# Editing a minibinder against a DUF2553 protein

A phenylalanine ends the chain of this target, a DUF2553 domain-containing protein from Neobacillus, and the starting design, an 80-residue minibinder, gathers side chains from a strand and two helices around it. Every structure and every effect on binding described here is computed, not measured.

Target sequence: MDYSYEELVRDIKMGHEIEFSYKGKIYGTLNVKEGFGLGENNKEFVFYKNPQELLDNGTINGKKLKDIWDKVEIITIF

Starting design: QNRYKLYISVRALMRPAKRGVYREWKELLKRLAERALAEVPGYTMSDIDRVEFVFDGDEVTVTLFFNDDTTYTATLRKNQ

The predicted pose of the binder on its target:
């Protein structure tokens, strides 16, 4: 995978929104008026107050993004 | 057959594509949002917080979420 976790951290803090797949499901991040969101594209997003809170506390299947990032595939970087 | 849902903030949608491979896709999404917006007099792109796209074959349902908490939903064809 050519998109590192460190690049993800930088991009979320800049306001980019990343769409990716993990274990056959599609997920995304958001930067909207509710805050910084993480969620599956067909379900409700969980929102955090800032990028660091999302990175520290956001989970997919109970795992943090840092712990799964080597197994994701990037779909779109917005 | 497969419904594909995408949420994106208007800020990210309007940002130049980070990589060239995403340029055509982002331009399509931007054009669809603009077509839906044209149906709502009195609002501009800067009034939108985020957009939901639901793709189902040739149809796309576009929901505009405005900063004032109103919403508008349009059903469009992708190539019109």
């Amino acid at each position: 995978m050519d998109y590192s976790y460190e690049e993800l951290v930088r991009d979320i803090k800049m306001g980019h929104e990343i769409e990716f797949s993990y274990k056959g499901k599609i997920y995304g991040t958001l930067n909207v008026k509710e805050g910084f969101g993480l969620g599956e594209n067909n379900k409700e997003f969980v929102f955090y107050k800032n990028p660091q809170e999302l990175l520290d506390n956001g989970t997919i299947n109970g795992k943090k993004l840092k712990d799964i990032w080597d197994k994701v595939e990037i779909i779109t970087i917005f | 057959q497969n419904r594909y849902k995408l949420y994106i903030s208007v800020r990210a949608l309007m940002r130049p594509a980070k990589r060239g491979v995403y340029r055509e896709w982002k331009e399509l999404l931007k054009r669809l949002a603009e077509r839906a917006l044209a149906e709502v007099p009195g609002y501009t792109m800067s009034d939108i917080d985020r957009v939901e796209f639901v793709f189902d074959g040739d149809e796309v349902t576009v929901t505009l979420f405005f900063n004032d908490d109103t919403t508008y939903t349009a059903t469009l064809r992708k190539n019109q």

That phenylalanine is F78. Nearby, the binder's first strand meets the target's E17, E19, L30 and N41, while other segments reach the target's D11 and K33. Each trial edits the running best, initially the starting design. Residues belong to the binder unless assigned to the target.

## Trial 1: Y4H and K18E

What follows from histidine in the first strand and a charge reversal in a loop?

Result: The variant is a poorer predicted binder, and both edits are dropped. H4 keeps the tyrosine's hydrogen bond to target E19 but loses its packing against target E19 and I26. K18 forms a salt bridge with target D11, whereas E18 puts a like charge beside it. New links from E18 to target R10 and H16, and from R19 to target D11, apparently do not compensate.

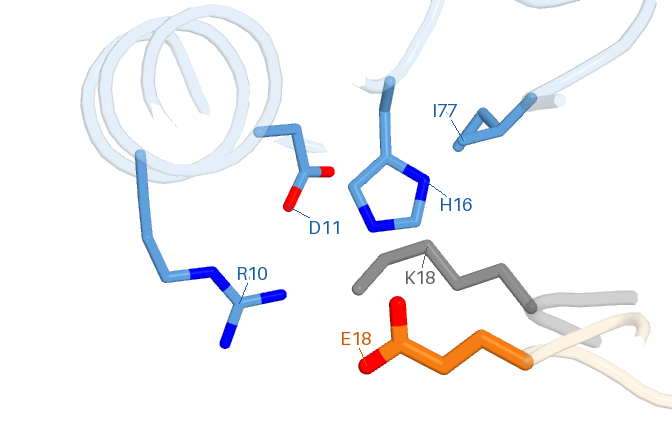
K18E beside target R10, D11, H16 and I77, with the old side chain gray, the new one orange and target residues blue. Each close-up shows one of several predicted models, with close polar atoms joined by dashes; the text follows the consensus of the predictions, so the two can differ.

## Trial 2: K5R and A12S

How does the design fare with arginine in the first strand and serine in the first helix?

Result: This is a better predicted binder and becomes the running best. S12 still touches target F78, and its hydroxyl turns alanine's packing against target E17 into a hydrogen bond, a plausible source of the gain. R5 keeps the backbone hydrogen bond to target N41, and R15 gains a bond to the backbone of target F78. Neither edit is tested alone.

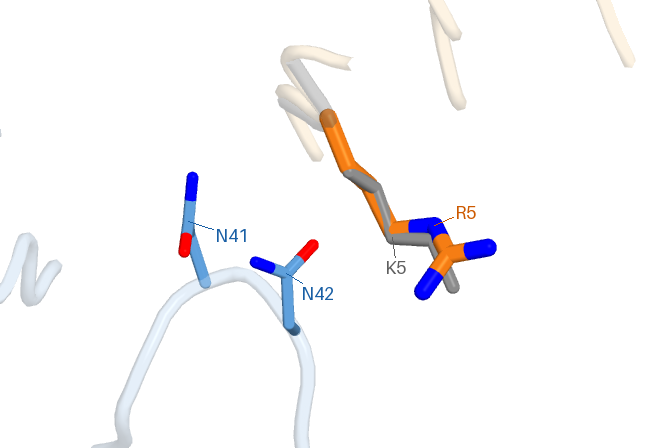
K5R with target N41 and N42.

## Trial 3: R5T, K18N and K26W

What if two basic residues become small and polar, and a third becomes tryptophan?

Result: A far poorer predicted binder emerges, with no reliable placement on the target, so the edits are discarded. Asparagine cannot reproduce K18's salt bridge to target D11, and tryptophan may be too bulky where K26, in the second helix, rests on target F78. Threonine could in principle keep R5's backbone bond to target N41.

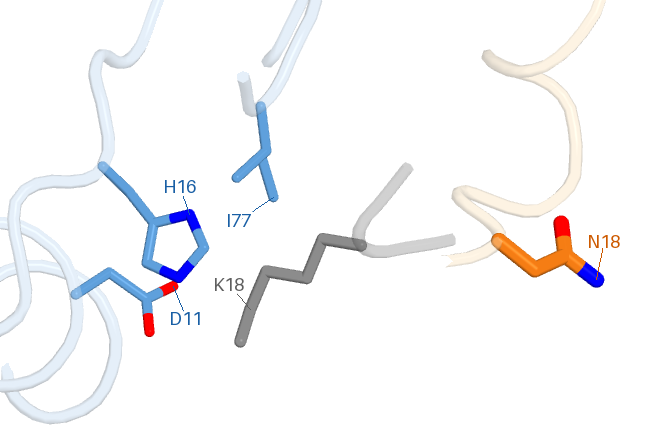
K18N overlaid on the earlier pose, near target D11, H16 and I77.

## Trial 4: L6M, R11N and R15I

What comes of methionine in the first strand and the replacement of two arginines?

Result: The design is a far poorer predicted binder and is set aside. In the running best, L6 packs against target F78, R11 hydrogen-bonds to target N31, and R15 bonds to the backbone of target G15 and F78. Isoleucine's side chain cannot hydrogen-bond and asparagine has less reach, but without a dependable model of the complex the cause stays open.

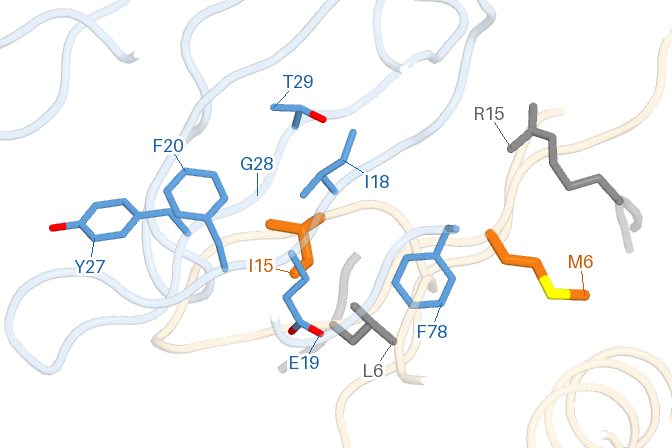
L6M and R15I overlaid on the earlier pose, with target residues including E19, T29 and F78.

## Trial 5: Y7Q and R50L

How do glutamine in the first strand and leucine in the second compare with the residues they replace?

Result: Together they give a better predicted binder, the new running best. Q7 keeps the tyrosine's contact with target L30 but gives up target F45. L50 packs against target V32, as arginine does, and its neighbor D49 regains contact with that valine. An uncharged, greasy side chain may suit this patch, though the credit cannot be divided.

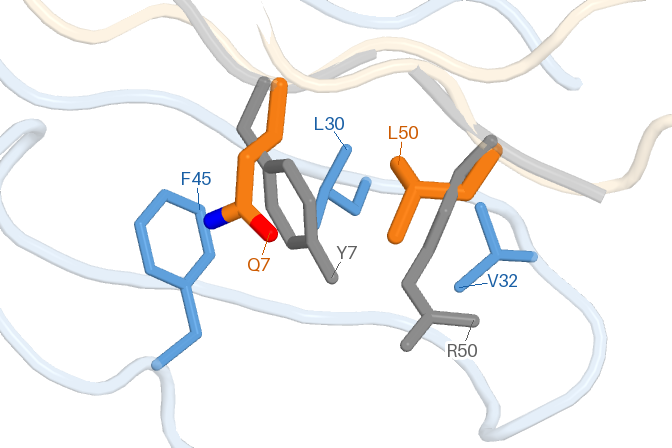
Y7Q and R50L with target L30, V32 and F45.

## Trial 6: L6I and F66I

What does isoleucine do in the first and third strands?

Result: It makes a far poorer predicted binder, and neither edit stays. I6 still packs against target F78. Position 66 loses only a glancing contact with target K33, and Y4 stops packing against target E19. These small shifts do not explain so large a drop.

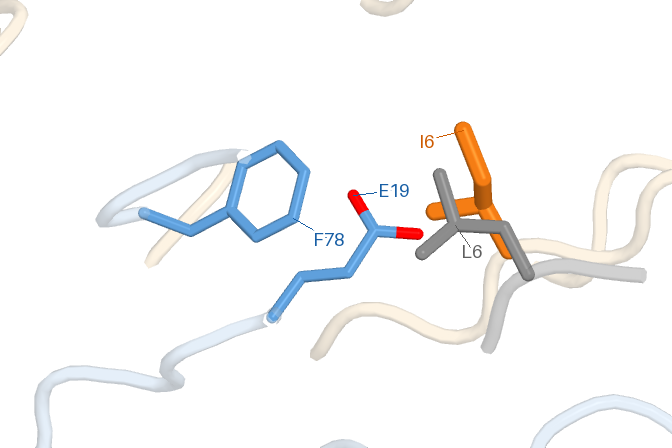
L6I with target E19 and F78.

## Trial 7: S12R and R19E

What happens with arginine in the first helix and glutamate in the following loop?

Result: The variant is a far poorer predicted binder, finds no convincing pose and is dropped. S12 sits against target E17 and F78, where arginine may not fit. R19 forms a salt bridge with target D2, which glutamate would be expected to repel.

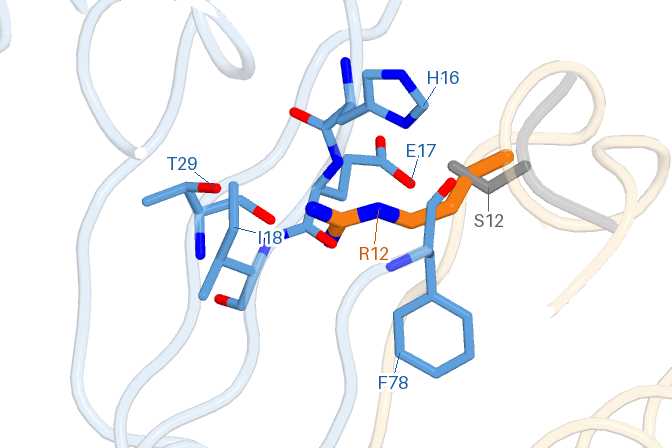
S12R overlaid on the earlier pose, near target H16, E17 and F78.

## Trial 8: Q7F and K18R

How does an aromatic ring at position 7 fare alongside a different basic residue at 18?

Result: The pair is a poorer predicted binder and is not kept. F7 restores contact with target F45, and R18 retains lysine's contacts, including the salt bridge to target D11. Elsewhere, R5 loses a bond to the backbone of target N41, and D49 loses target V32. Reaching F45 evidently does not guarantee a gain.

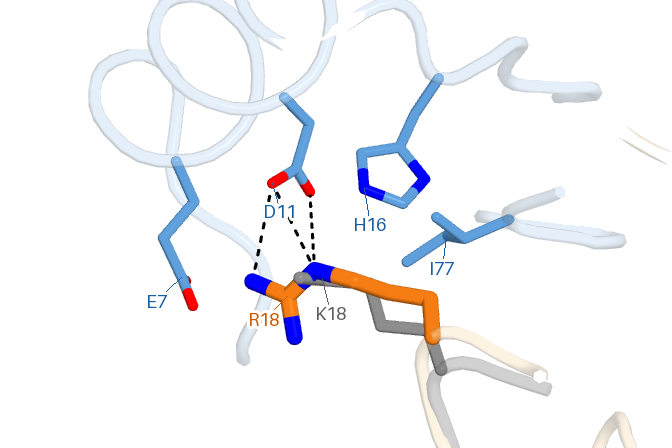
K18R with target E7, D11, H16 and I77.

## Trial 9: S9E, R19N and N67L

What follows from glutamate in the first strand plus two loop edits?

Result: This is a far poorer predicted binder, with no trustworthy pose, and the running best stands. S9 hydrogen-bonds to target E17 through both backbone and side chain, so glutamate would bring two acids together. N19 lacks arginine's charge for target D2. N67 bonds to target K33 through its backbone, which leucine need not prevent.

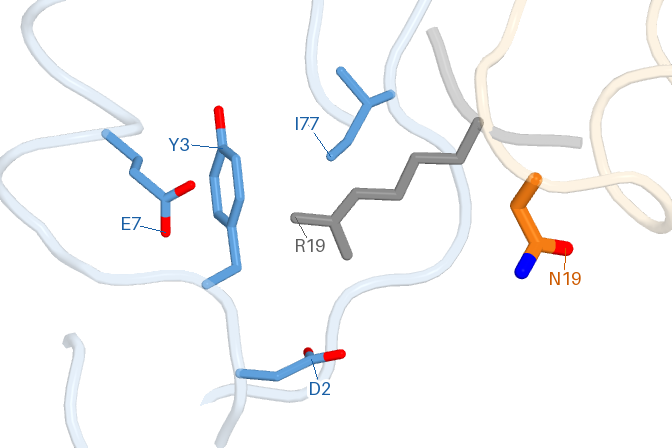
R19N overlaid on the earlier pose, near target D2, Y3, E7 and I77.

## Trial 10: R5E, I8V and S46D

What is the effect of two new acids and a smaller branched residue?

Result: The design is a better predicted binder and takes over as the running best. E5 gives up arginine's side-chain bonds to target N41 and K43, but keeps the backbone bond to N41 and packs against target N42. Position 5 therefore seems not to need a positive charge. V8 stays on target F78, which gains L13 as a partner and loses W25, while L50 now reaches target L30. Loop position 46 has no lasting target contact before or after. No single edit can be credited.

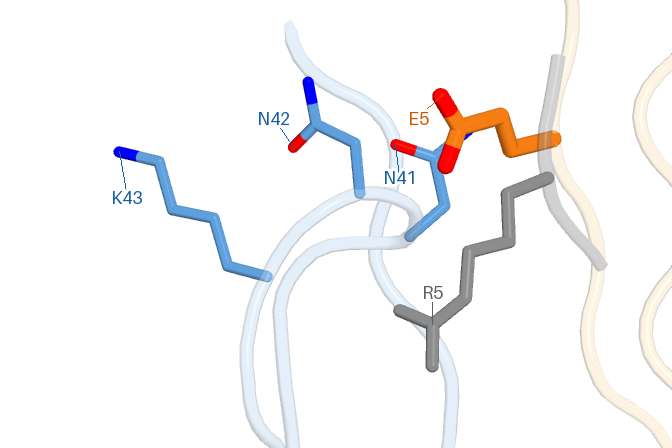
R5E with target N41, N42 and K43.

## Trial 11: S12N and R19D

How does the design respond to asparagine at 12 and aspartate at 19?

Result: It is a far poorer predicted binder, so both edits go. N12 keeps target E17 and F78 and adds target G15 and H16, yet L13 loses target F78 and R15 loses target G15. In the running best, R19 packs on target M1 and forms a salt bridge with target E7; D19 holds neither. The lost charge pair, crowding by asparagine, or both could be responsible.

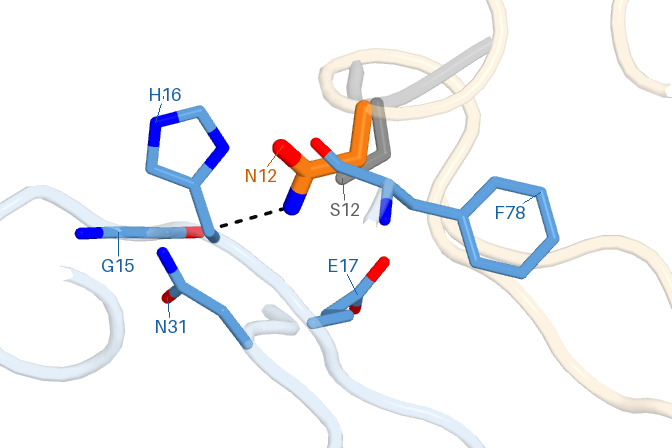
S12N with target G15, H16, E17, N31 and F78.

## Trial 12: E5Q, W25M and D49T

What if two acids are neutralized and a helix tryptophan becomes methionine?

Result: The outcome is a far poorer predicted binder whose placement is uncertain, and it is discarded. Methionine offers less surface than W25, which packs on target T76. Threonine may not reproduce D49's hydrogen bond to the backbone of target K33. Glutamine could keep E5's backbone bond to target N41, making it a less obvious suspect.

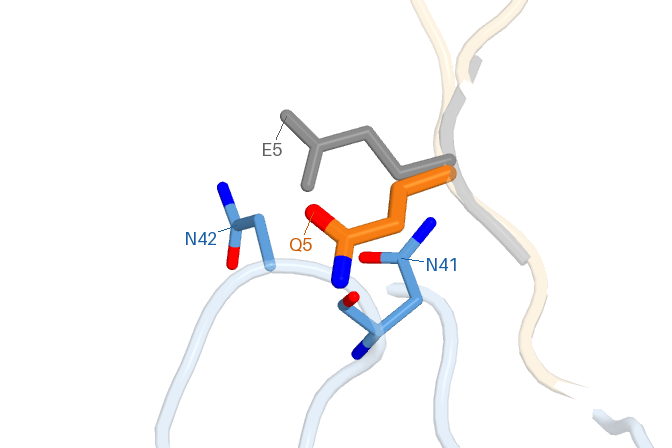
E5Q overlaid on the earlier pose, beside target N41 and N42.

## Trial 13: V8K and L50A

What happens when two hydrophobic strand residues become lysine and alanine?

Result: They yield a far poorer predicted binder, lacking a credible pose, and are not retained. Lysine puts a charge where V8 packs against target F78. Alanine is probably too short to span target L30 and V32 as L50 does.

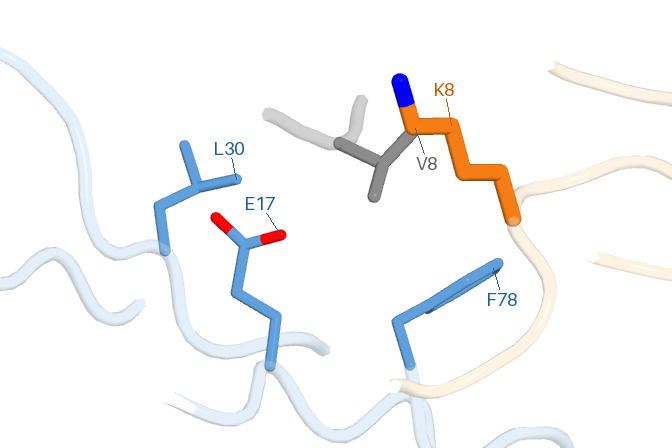
V8K overlaid on the earlier pose, near target E17, L30 and F78.

## Trial 14: D49S and D69K

How does the design fare with serine and lysine replacing aspartates in the second and fourth strands?

Result: The variant is a far poorer predicted binder and is dropped. S49 only grazes target V32 and loses aspartate's packing and hydrogen bond with target K33. K69 loses the salt bridge to that same lysine. L50 also slips off target V32, and L13 off target F78. The acids appear to anchor this edge of the interface.

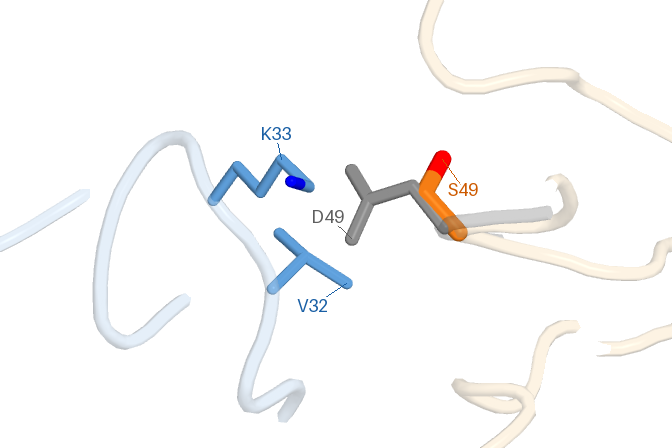
D49S with target V32 and K33.

## Trial 15: R11K, K18R and Y22L

What comes of two swaps between basic residues, plus leucine in the second helix?

Result: A far poorer predicted binder results, with no settled pose, and the running best is unchanged. R11 now only brushes target N31, and trial 8 shows that R18 can keep lysine's contacts. Suspicion falls on the loss of Y22's ring from target T76 and I77, although that edit is not isolated.

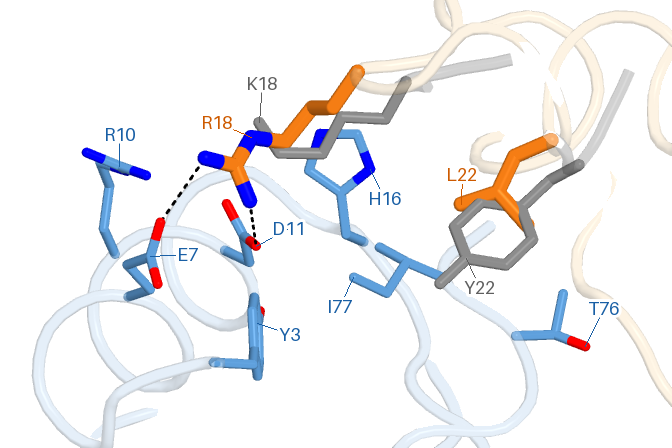
K18R and Y22L with target residues including D11, H16, T76 and I77.

## Trial 16: Y22W and N67K

What do a larger ring at 22 and a lysine in the loop at 67 do?

Result: The variant is about as good a predicted binder as the running best, which stays in place. W22 keeps target T76 and I77, adds target M1, I74 and I75, and hydrogen-bonds to the backbone of I75. K67 preserves the backbone bond to target K33, while K18 loses target H16. The wider contact brings no net gain in this pairing.

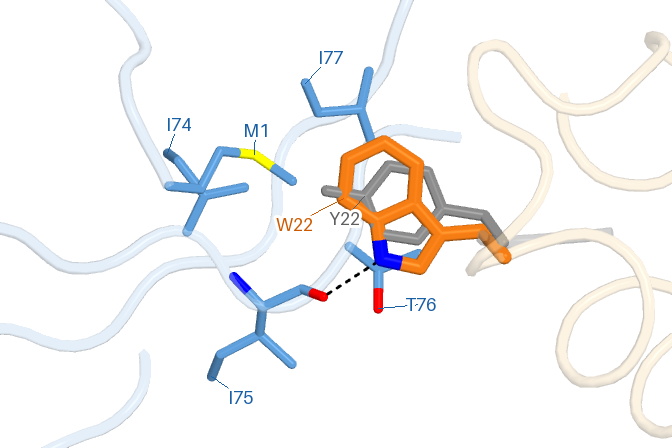
Y22W with target M1, I74, I75, T76 and I77.

## Trial 17: Y4Q and L50T

What if two strand positions take smaller, polar side chains?

Result: The design is a far poorer predicted binder, cannot be placed reliably and is set aside. Glutamine might hydrogen-bond to target E19, but lacks the ring that Y4 lays against target E19 and I26. Threonine offers target L30 and V32 less hydrophobic surface than leucine does.

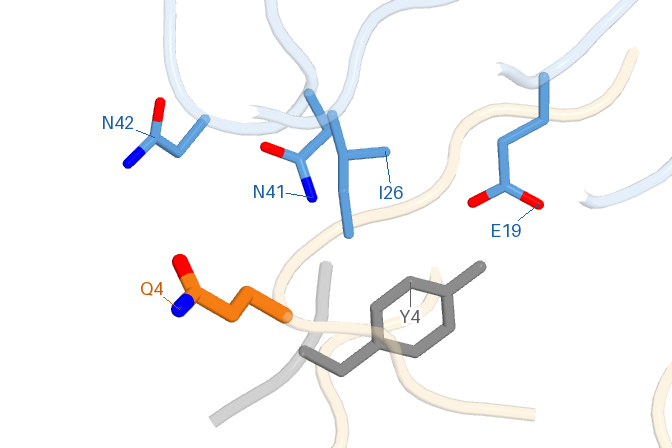
Y4Q overlaid on the earlier pose, near target E19, I26, N41 and N42.

## Trial 18: R19W and D69Q

What follows when two charged residues become neutral?

Result: This is a far poorer predicted binder with no dependable pose, and both edits are dropped. Tryptophan cannot replace R19's salt bridge to target E7, nor glutamine D69's to target K33. Every variant lacking either charge fares badly, though always alongside other edits.

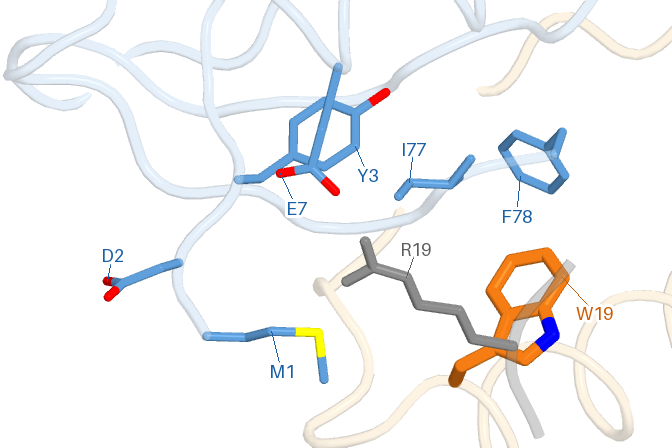
R19W overlaid on the earlier pose, with target residues including M1, D2 and E7.

## Trial 19: E5I and S9H

How does the first strand take isoleucine and histidine?

Result: The variant is a far poorer predicted binder, its position on the target unresolved, and it is not kept. Histidine may be too large where S9 bonds to target E17, which would also fit the result with glutamate there. Isoleucine puts a greasy side chain where E5 meets the polar target N41 and N42.

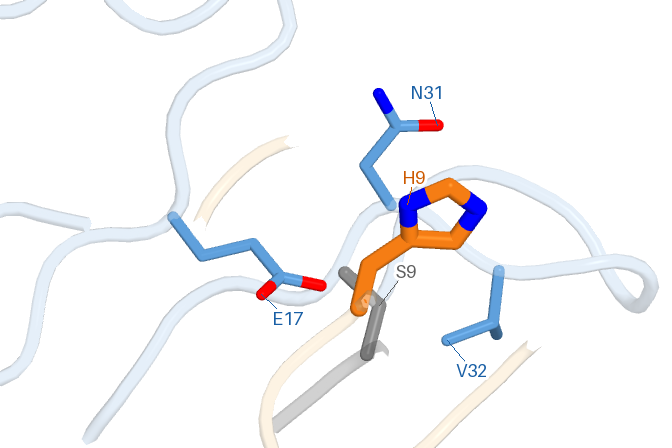
S9H overlaid on the earlier pose, near target E17, N31 and V32.

## The overall best

The design from trial 10 is the overall best. It carries K5E, Y7Q, I8V, A12S, S46D and R50L, and is a far better predicted binder than the start, with a confidently modelled interface.

Final design: QNRYELQVSVRSLMRPAKRGVYREWKELLKRLAERALAEVPGYTMDDIDLVEFVFDGDEVTVTLFFNDDTTYTATLRKNQ

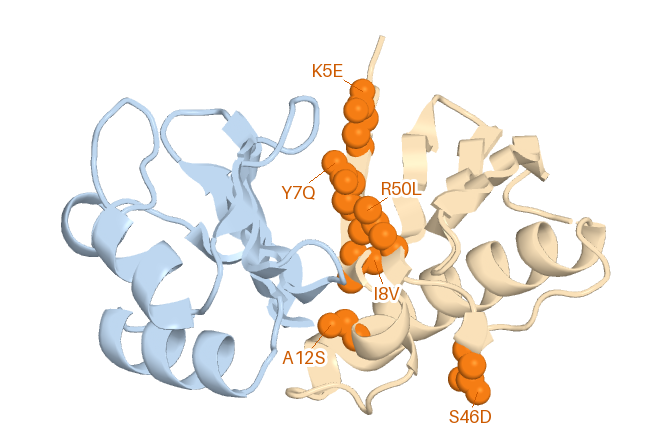
The final complex, with the target pale blue, the binder pale orange and side chains that differ from the start as orange spheres.

## What this target wants

Since the edits all come in groups, these preferences are inferences. The predictions favor hydrophobic packing around target F78, supplied by L6, V8, L13, L29 and the long side chain of K26. They favor small hydroxyl residues at 9 and 12 for target E17, and leucine at 50 for target L30 and V32. Aromatic rings suit position 4, against target E19 and I26, and positions 22 and 25, by target T76.

Around this core, the predictions favor complementary charges: K18 for target D11, R19 for the target's acidic N-terminal region, and D69, supported by D49, for target K33. Positions 5 and 67 bond through their backbones and accept more than one polar side chain.

The changes to avoid, on these predictions, are bulk at 9 or 12, charge at 8, a small residue at 50, loss of the rings, and removal or reversal of the paired charges. Even swapping L6 for a similar residue calls for caution, and extra contacts alone do not make a better predicted binder.